Engineer: The target is a bacterial transposase family protein: MEKNPYIELAECLLPEEMIEYFEVVKVEKTKETLDVTLEERDKGVEGYAPGQLRPNGFYEESAVRDYPVRGRKMTFHVKRRRWLEVETGKSVSKRWDIVAEGTRFSKEFAAFLKGMLGQIPDYGPLS

The starting minibinder is: PSFPEVVASIVERYSGSEALELLIDYYEEQARENPGISDEELFRMAVRATREYKAEERARAAQ

In silico complex, binder last:
């Protein structure tokens, strides 16, 4: 069984916070582009115990484009998870908008989060 | 400079996404120039060098 070597390399190089919350599931390279697909890990949502949430698939994938200075155009294709709250049937997802504000994350991870939120308008607070 | 030294230099100087891009290019160049080294070996060398650099950086930050 041969793994894509770029997946393991990406896991070593990308910010630790990004890899903590997202799994690299595919790396596709072309002459001009590098496309990294990330799936949110099944860690649940803070405030819920195991068993209170059932996995409910993913939102439509969004693209977070890195602005190349020196190389190929790099795009993260981010698949965010949904959960179903068992007792209520309500859809639940992680509040990345709260995570992105005022946190101690690396500059690279913070920029990634902002890009991800810009591709998913429902995460912007309207209040 | 050795393969691990170049890897460490890239990881030190560039962001994670930039480093990934540069290391993929460097890896491909090394595979072309050294056809006797398997892809698995090159991959393992790059991962090891990256992890060693990251561990050293973490140790320095704790000092």
């Amino acid at each position: 069984m041969e793994k894509n070597p770029y997946i393991e390399l990406a896991e070593c190089l990308l910010p630790e916070e990004m890899i903590e919350y997202f799994e690299v599931v595919k790396v596709e390279k072309t002459k001009e582009t590098l496309d990294v697909t990330l799936e949110e890990r099944d860690k649940g949502v803070e405030g819920y115990a195991p068993g209170q949430l059932r996995p409910n698939g993913f939102y439509e994938e969004s693209a977070v484009r890195d602005y190349p200075v020196r190389g190929r155009k790099m795009t993260f294709h981010v698949k965010r998870r949904r959960w179903l709250e068992v007792e209520t049937g309500k859809s639940v997802s992680k509040r990345w908008d709260i995570v992105a504000e005022g946190t101690r994350f690396s500059k690279e991870f913070a920029a990634f989060l902002k890009g991800m939120l810009g591709q998913i308008p429902d995460y912007g607070p309207l209040s | 400079p050795s393969f691990p030294e170049v890897v460490a230099s890239i990881v030190e100087r560039y962001s994670g996404s930039e480093a990934l891009e540069l290391l993929i290019d460097y890896y491909e160049e090394q595979a072309r120039e050294n056809p006797g080294i398997s892809d698995e070996e090159l991959f393992r060398m790059a991962v090891r060098a990256t992890r060693e650099y990251k561990a050293e950086e973490r140790a320095r930050a704790a000092q």

Analyst: The structures and binding effects discussed here, however plausible, are computed rather than measured.

Engineer: Should I expect S15A/E21H/K54S to boost binding? Binder E21 rests against target R72 and hydrogen-bonds to its backbone, while S15 grazes target E108, and K54 grazes target C12 and L13.

Analyst: No, expect a decline, so the starting design stays the baseline. The variant has no reliable placement on the target. Losing E21's hydrogen bond might contribute, but the three effects can't be separated.

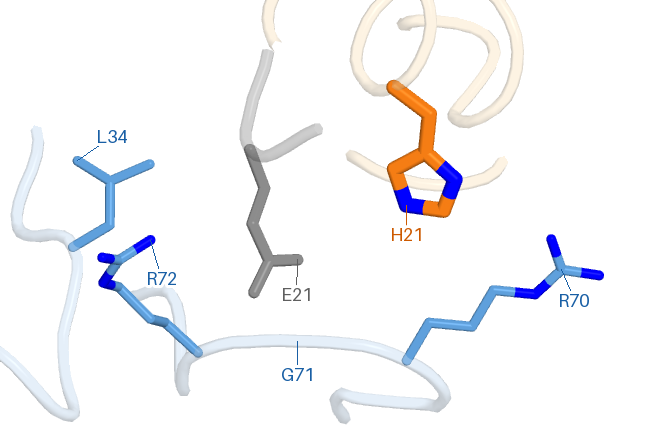
E21H is overlaid on the baseline pose, with the old side chain gray, the new one orange, and target L34, R70, G71 and R72 blue. These views use one predicted model apiece and draw its polar contacts as dashes; some don't hold up in repeat predictions, and the text doesn't count them.

Engineer: Is S15K/I24V/V47N worth synthesizing if my goal is tighter predicted binding? Besides S15, it changes binder I24, which lies against target Y6, K29 and L34, and V47, which meets target C12.

Analyst: No, it is predicted to bind far worse, with no clear pose. Shortening I24 and making position 47 polar plausibly weaken the hydrophobic face of helices 2 and 3.

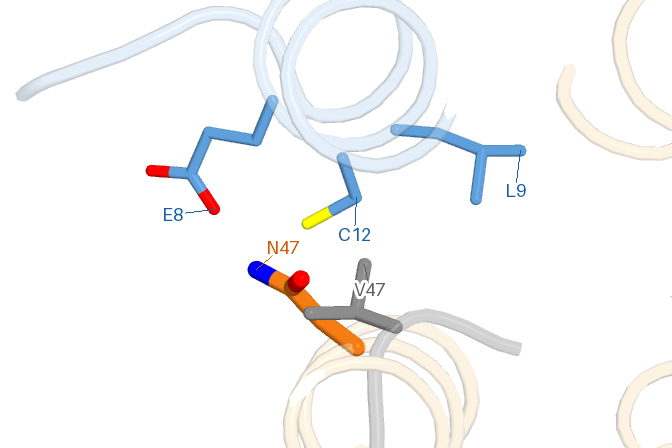
V47N is shown beside target E8, L9 and C12.

Engineer: Does E18L/L23V/D39E raise, lower or preserve modelled binding? Binder L23 sits against target L9 and L13, while E18 and D39 make no consistent contact.

Analyst: It raises predicted binding, and this design becomes the baseline. V23 keeps the same partners, L18 brushes target V69, and E39 has no steady partner. The backbone hydrogen bond from binder G16 moves from target E108 to the L13 backbone. Replacing a charge near nonpolar V69 may help, though no substitution is isolated.

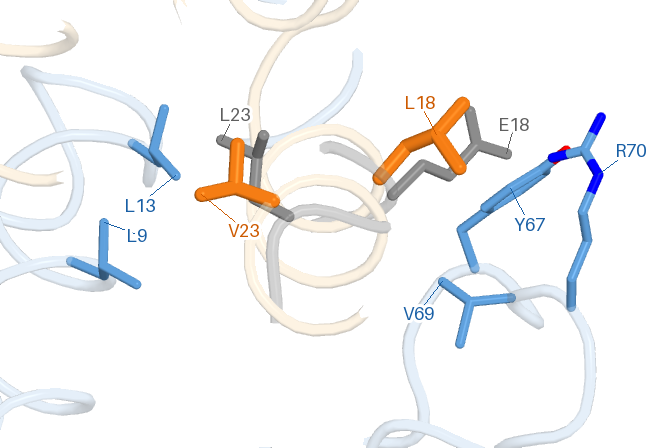
L23V and E18L appear with target L9, L13, Y67, V69 and R70.

Engineer: Is G16S/E21I/K54R tolerated without loss of computed affinity? Binder G16 has that backbone bond, E21 leans on target R72, and K54 skims target C12.

Analyst: Yes, with predicted affinity about unchanged, so the baseline stays. S16 hydrogen-bonds to target L13 and E108, I21 touches target R72 and M74, and R54 bonds to the target backbone at C12 and L13. Binder R51 loses its contact with C12. The added contacts bring no evident net gain.

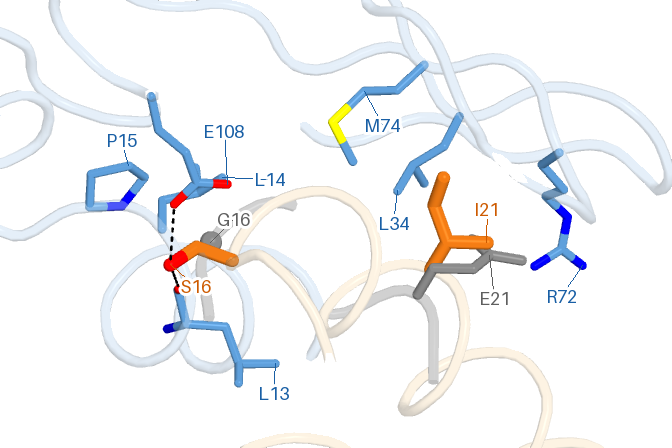
G16S and E21I are drawn with target L13, L14, P15, R72, M74 and E108.

Engineer: Should I expect a boost from L20V/E21L/F43I? Binder L20 nestles among target L9, A10, L13, L14 and L34. E21 meets target R72, and F43 covers target P5, E8 and L9.

Analyst: No, expect a steep decline. No dependable pose emerges, but the smaller, beta-branched residues at 20 and 43 may together leave hydrophobic surface poorly covered.

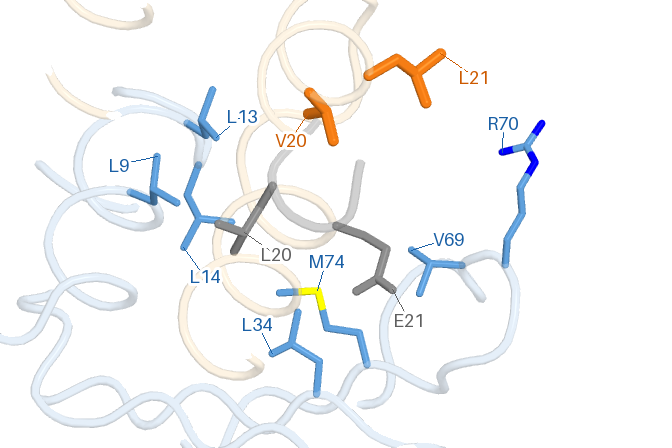
E21L and L20V are overlaid on the baseline pose near target L9, L13, L14, L34, V69 and M74.

Engineer: Is G16I/L20F/E28H worth making, judging by its predicted affinity? Binder G16 bonds to target L13, L20 fills the leucine patch, and E28 hydrogen-bonds to target Y6 and forms salt bridges with K29 and R72.

Analyst: No, its modelled binding is much worse. Without a trustworthy pose, the cause is open: isoleucine may strain the glycine's loop, phenylalanine may fit poorly in this combination, and histidine removes a negative charge.

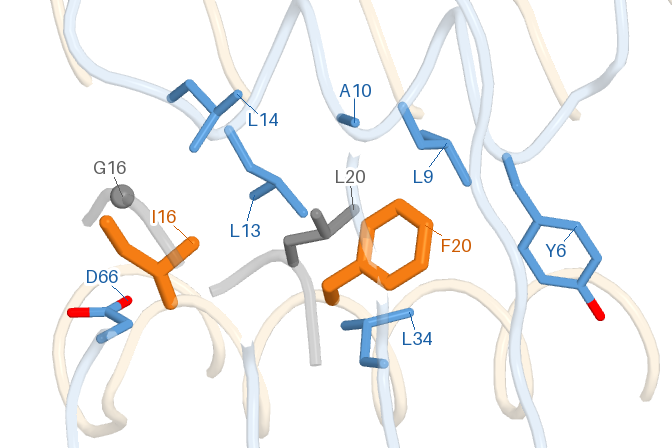
L20F and G16I are shown with target Y6, L9, A10, L13, L14, L34 and D66.

Engineer: Does A19M/A46F/V47T raise, lower or preserve computed binding? Binder A19 and A46 lightly touch target L13 and L9, respectively, and V47 rests on target E8 and L9.

Analyst: It lowers predicted binding sharply, leaving no settled pose. The alanines may occupy spaces too tight for large replacements, and threonine brings a hydroxyl to a packing position.

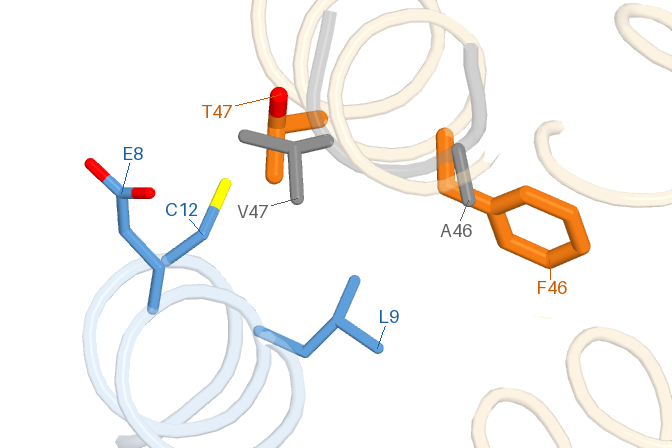
V47T and A46F appear beside target E8, L9 and C12.

Engineer: Is S17I/E28V/T50V tolerated? Binder S17 hydrogen-bonds to target D66 and E108, E28 engages target Y6, K29 and R72, and T50 lies on target C12 and L13.

Analyst: Yes, computed affinity is about the same, and the baseline stands. I17 keeps a backbone bond to E108 and packs against target P15, M18 and F76. V28 retains only K29, and V50 keeps its neighbors. New nonpolar packing may offset the lost polar bonds.

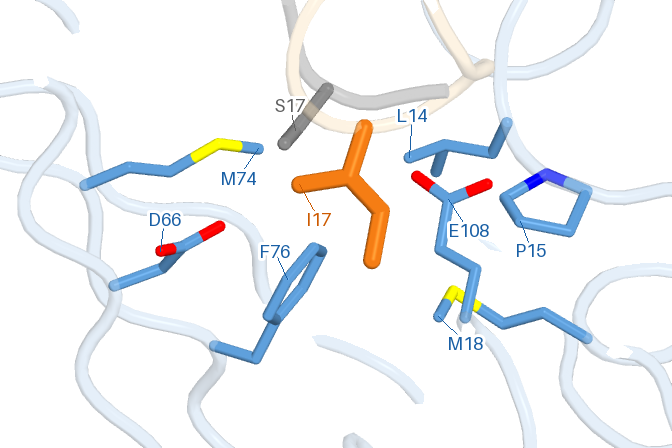
S17I is drawn among target P15, M18, D66, M74, F76 and E108.

Engineer: Should I expect L18F/E21V/F43W to boost binding? Binder L18 just reaches target V69, E21 meets target R72, and F43 covers target P5, E8 and L9.

Analyst: Yes, a boost is predicted, making this the baseline. F18 now packs against V69, V21 touches target R72 and M74, and W43 covers P5 and E8. Binder Y27 takes over from E28 in hydrogen-bonding to target Y6. Fuller nonpolar coverage around V69 and M74 is a plausible reason, but the credit belongs to the set.

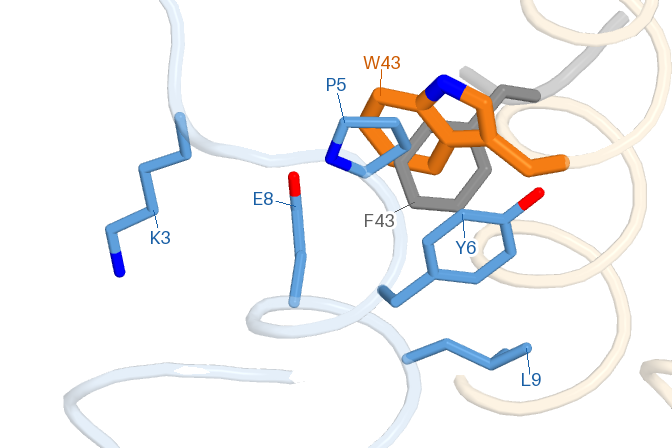
F43W is shown with target K3, P5, Y6, E8 and L9.

Engineer: Is S15P/A19L/K54H worth synthesizing if I want higher predicted affinity? All three binder residues make glancing contacts: S15 with target E108, A19 with L13, and K54 with C12 and L13.

Analyst: No, it is expected to bind far worse, and its placement is uncertain. Proline could distort the loop, or leucine could crowd position 19. Light contact need not mean a position is free to change.

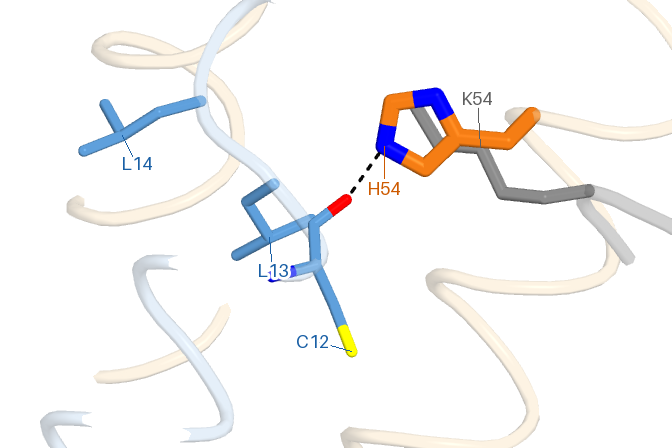
K54H appears next to target C12, L13 and L14.

Engineer: Does L22I/E28T/K54R raise, lower or preserve modelled binding? Binder L22 grazes target R70, E28 pairs with target K29 and R72, and K54 skims target C12 and L13.

Analyst: It roughly preserves predicted binding, so the baseline holds. I22 settles against target V69, T28 only brushes target Y6 and K29, and R54 stays peripheral. As with E28V, those salt bridges look dispensable.

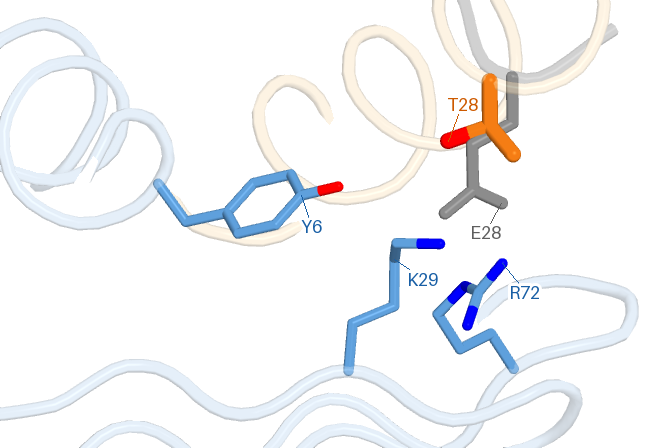
E28T is drawn with target Y6, K29 and R72.

Engineer: Is D25S/E28Y/E39D tolerated without loss of computed affinity? These binder acids all form salt bridges: D25 with target R72, E39 with target K29, and E28 with both.

Analyst: No, much of the predicted affinity is lost, and no convincing pose remains. Since E28 has proved replaceable, likelier causes are the loss of D25's charge, tyrosine's bulk or the shorter reach at 39.

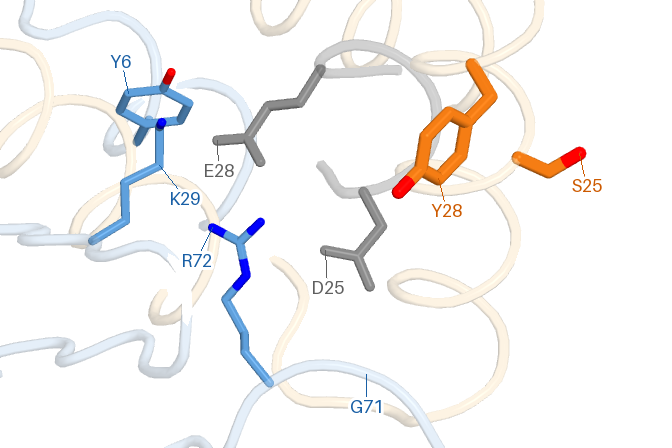
E28Y and D25S are overlaid on the baseline pose beside target Y6, K29, G71 and R72.

Engineer: Should I expect V23I/D25N/E39F to strengthen binding? Binder V23 contacts target L9 and L13, while D25 and E39 hold those salt bridges.

Analyst: No, expect a large decline. The binder shifts: I23 keeps only L13, N25 hydrogen-bonds to target R72, and F39 lies on target Y6, which binder Y27 no longer touches. Removing two acids opposite the target's basic residues may explain it, though the larger residue at 23 could contribute.

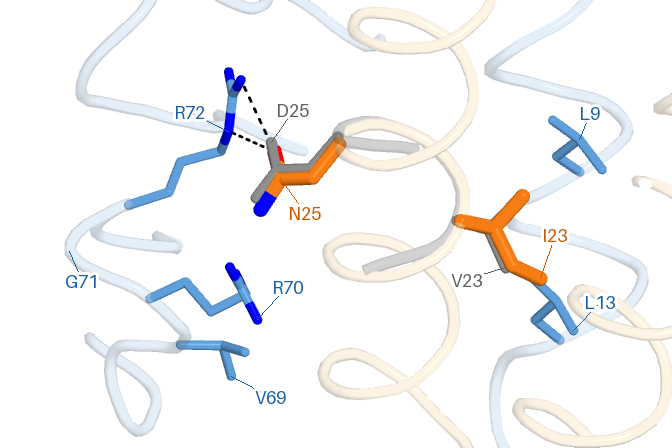
D25N and V23I are shown with target L9, L13, V69, R70 and R72.

Engineer: Is V11F/R51D/R58V worth making if I'm after stronger modelled binding? Binder V11, in helix 1, touches target L13. R51 contacts target C12 and pairs with E8, and R58 pairs with target E16.

Analyst: No, predicted binding is far worse, with no reliable pose. Aspartate may repel target E8, valine cannot form a salt bridge, and phenylalanine may crowd target L13.

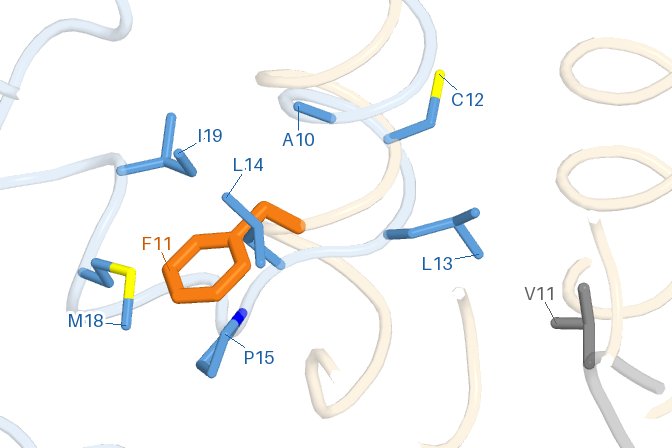
V11F is overlaid on the baseline pose near target C12, L13, L14, P15 and M18.

Engineer: Does Y27I raise, lower or preserve computed binding? Binder Y27, in helix 2, lies against target Y6 and hydrogen-bonds to it.

Analyst: It raises predicted binding greatly and becomes the baseline. I27 itself only grazes target L9, but binder W43 gains contact with target K29, and R44 with target P5. This lone substitution earns the credit, though its own contact doesn't explain the gain. Removing the bulky ring may let helix 3 sit closer.

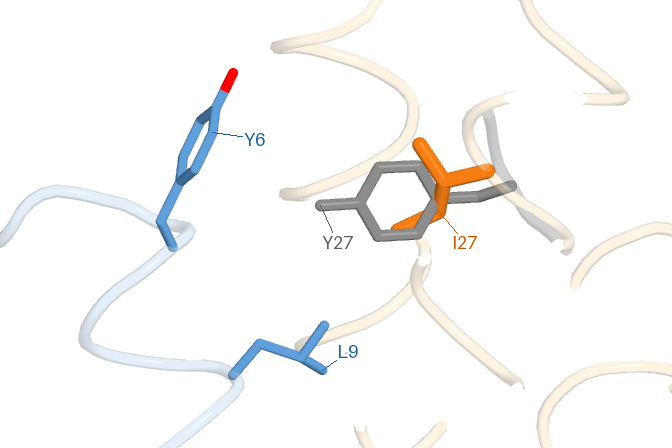
Y27I appears beside target Y6 and L9.

Engineer: Is L20F/I24M/W43V tolerated? Binder L20 occupies the leucine patch, I24 touches target L34, and W43 spans target P5, Y6, L9 and K29.

Analyst: Yes, modelled affinity is about unchanged, and the baseline stays. F20 adds target M74, M24 adds target Y6, L9 and K29, and V43 gives up K29. The larger helix 2 residues may compensate for the smaller one at 43. L20F can evidently fit, so it may not be what hurts G16I/L20F/E28H.

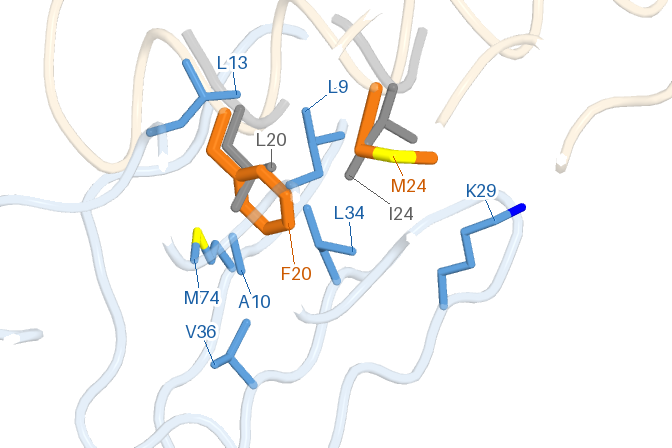
L20F and I24M are drawn with target L9, A10, L13, K29, L34 and M74.

Engineer: Which design ranks best overall?

Analyst: The one carrying E18F/E21V/L23V/Y27I/D39E/F43W, predicted to bind far better than the start, with a confidently modelled interface: PSFPEVVASIVERYSGSFALVLVIDYIEEQARENPGISEEELWRMAVRATREYKAEERARAAQ

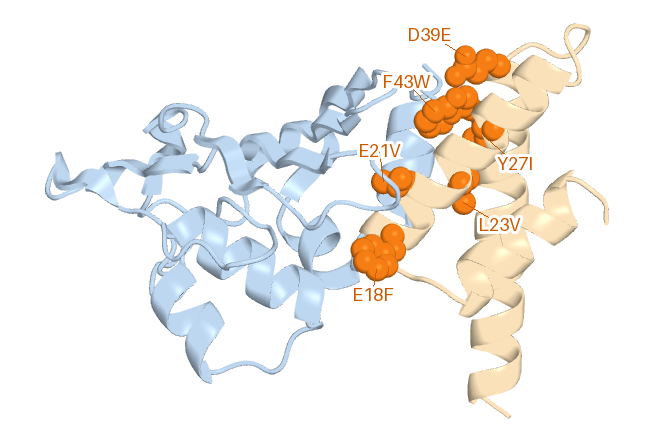
The whole complex shows the target in pale blue and the binder in pale orange, with side chains that differ from the start as orange spheres.

Engineer: What does this target want from a binder?

Analyst: The predictions favor a hydrophobic center, with binder L20, V23 and I24 covering the patch around target L9, L13 and L34. Position 20 takes leucine or, in one combination, phenylalanine. Nonpolar F18 and V21 suit the target loop around V69, while W43, V47 and T50 cover the target helix from P5 to L13. The clearest single preference is isoleucine over tyrosine at binder position 27.

Around that center, the predictions favor complementary charges: binder D25 facing target R72, E39 facing K29, and R51 facing E8. Binder positions 17 and 28 are more flexible, accepting isoleucine at 17 and valine or threonine at 28.

The predictions argue against removing D25's charge, reversing R51's, enlarging A19 or A46, making V47 polar or replacing S15. Each of those binder changes comes with other substitutions, so none is an established cause on its own.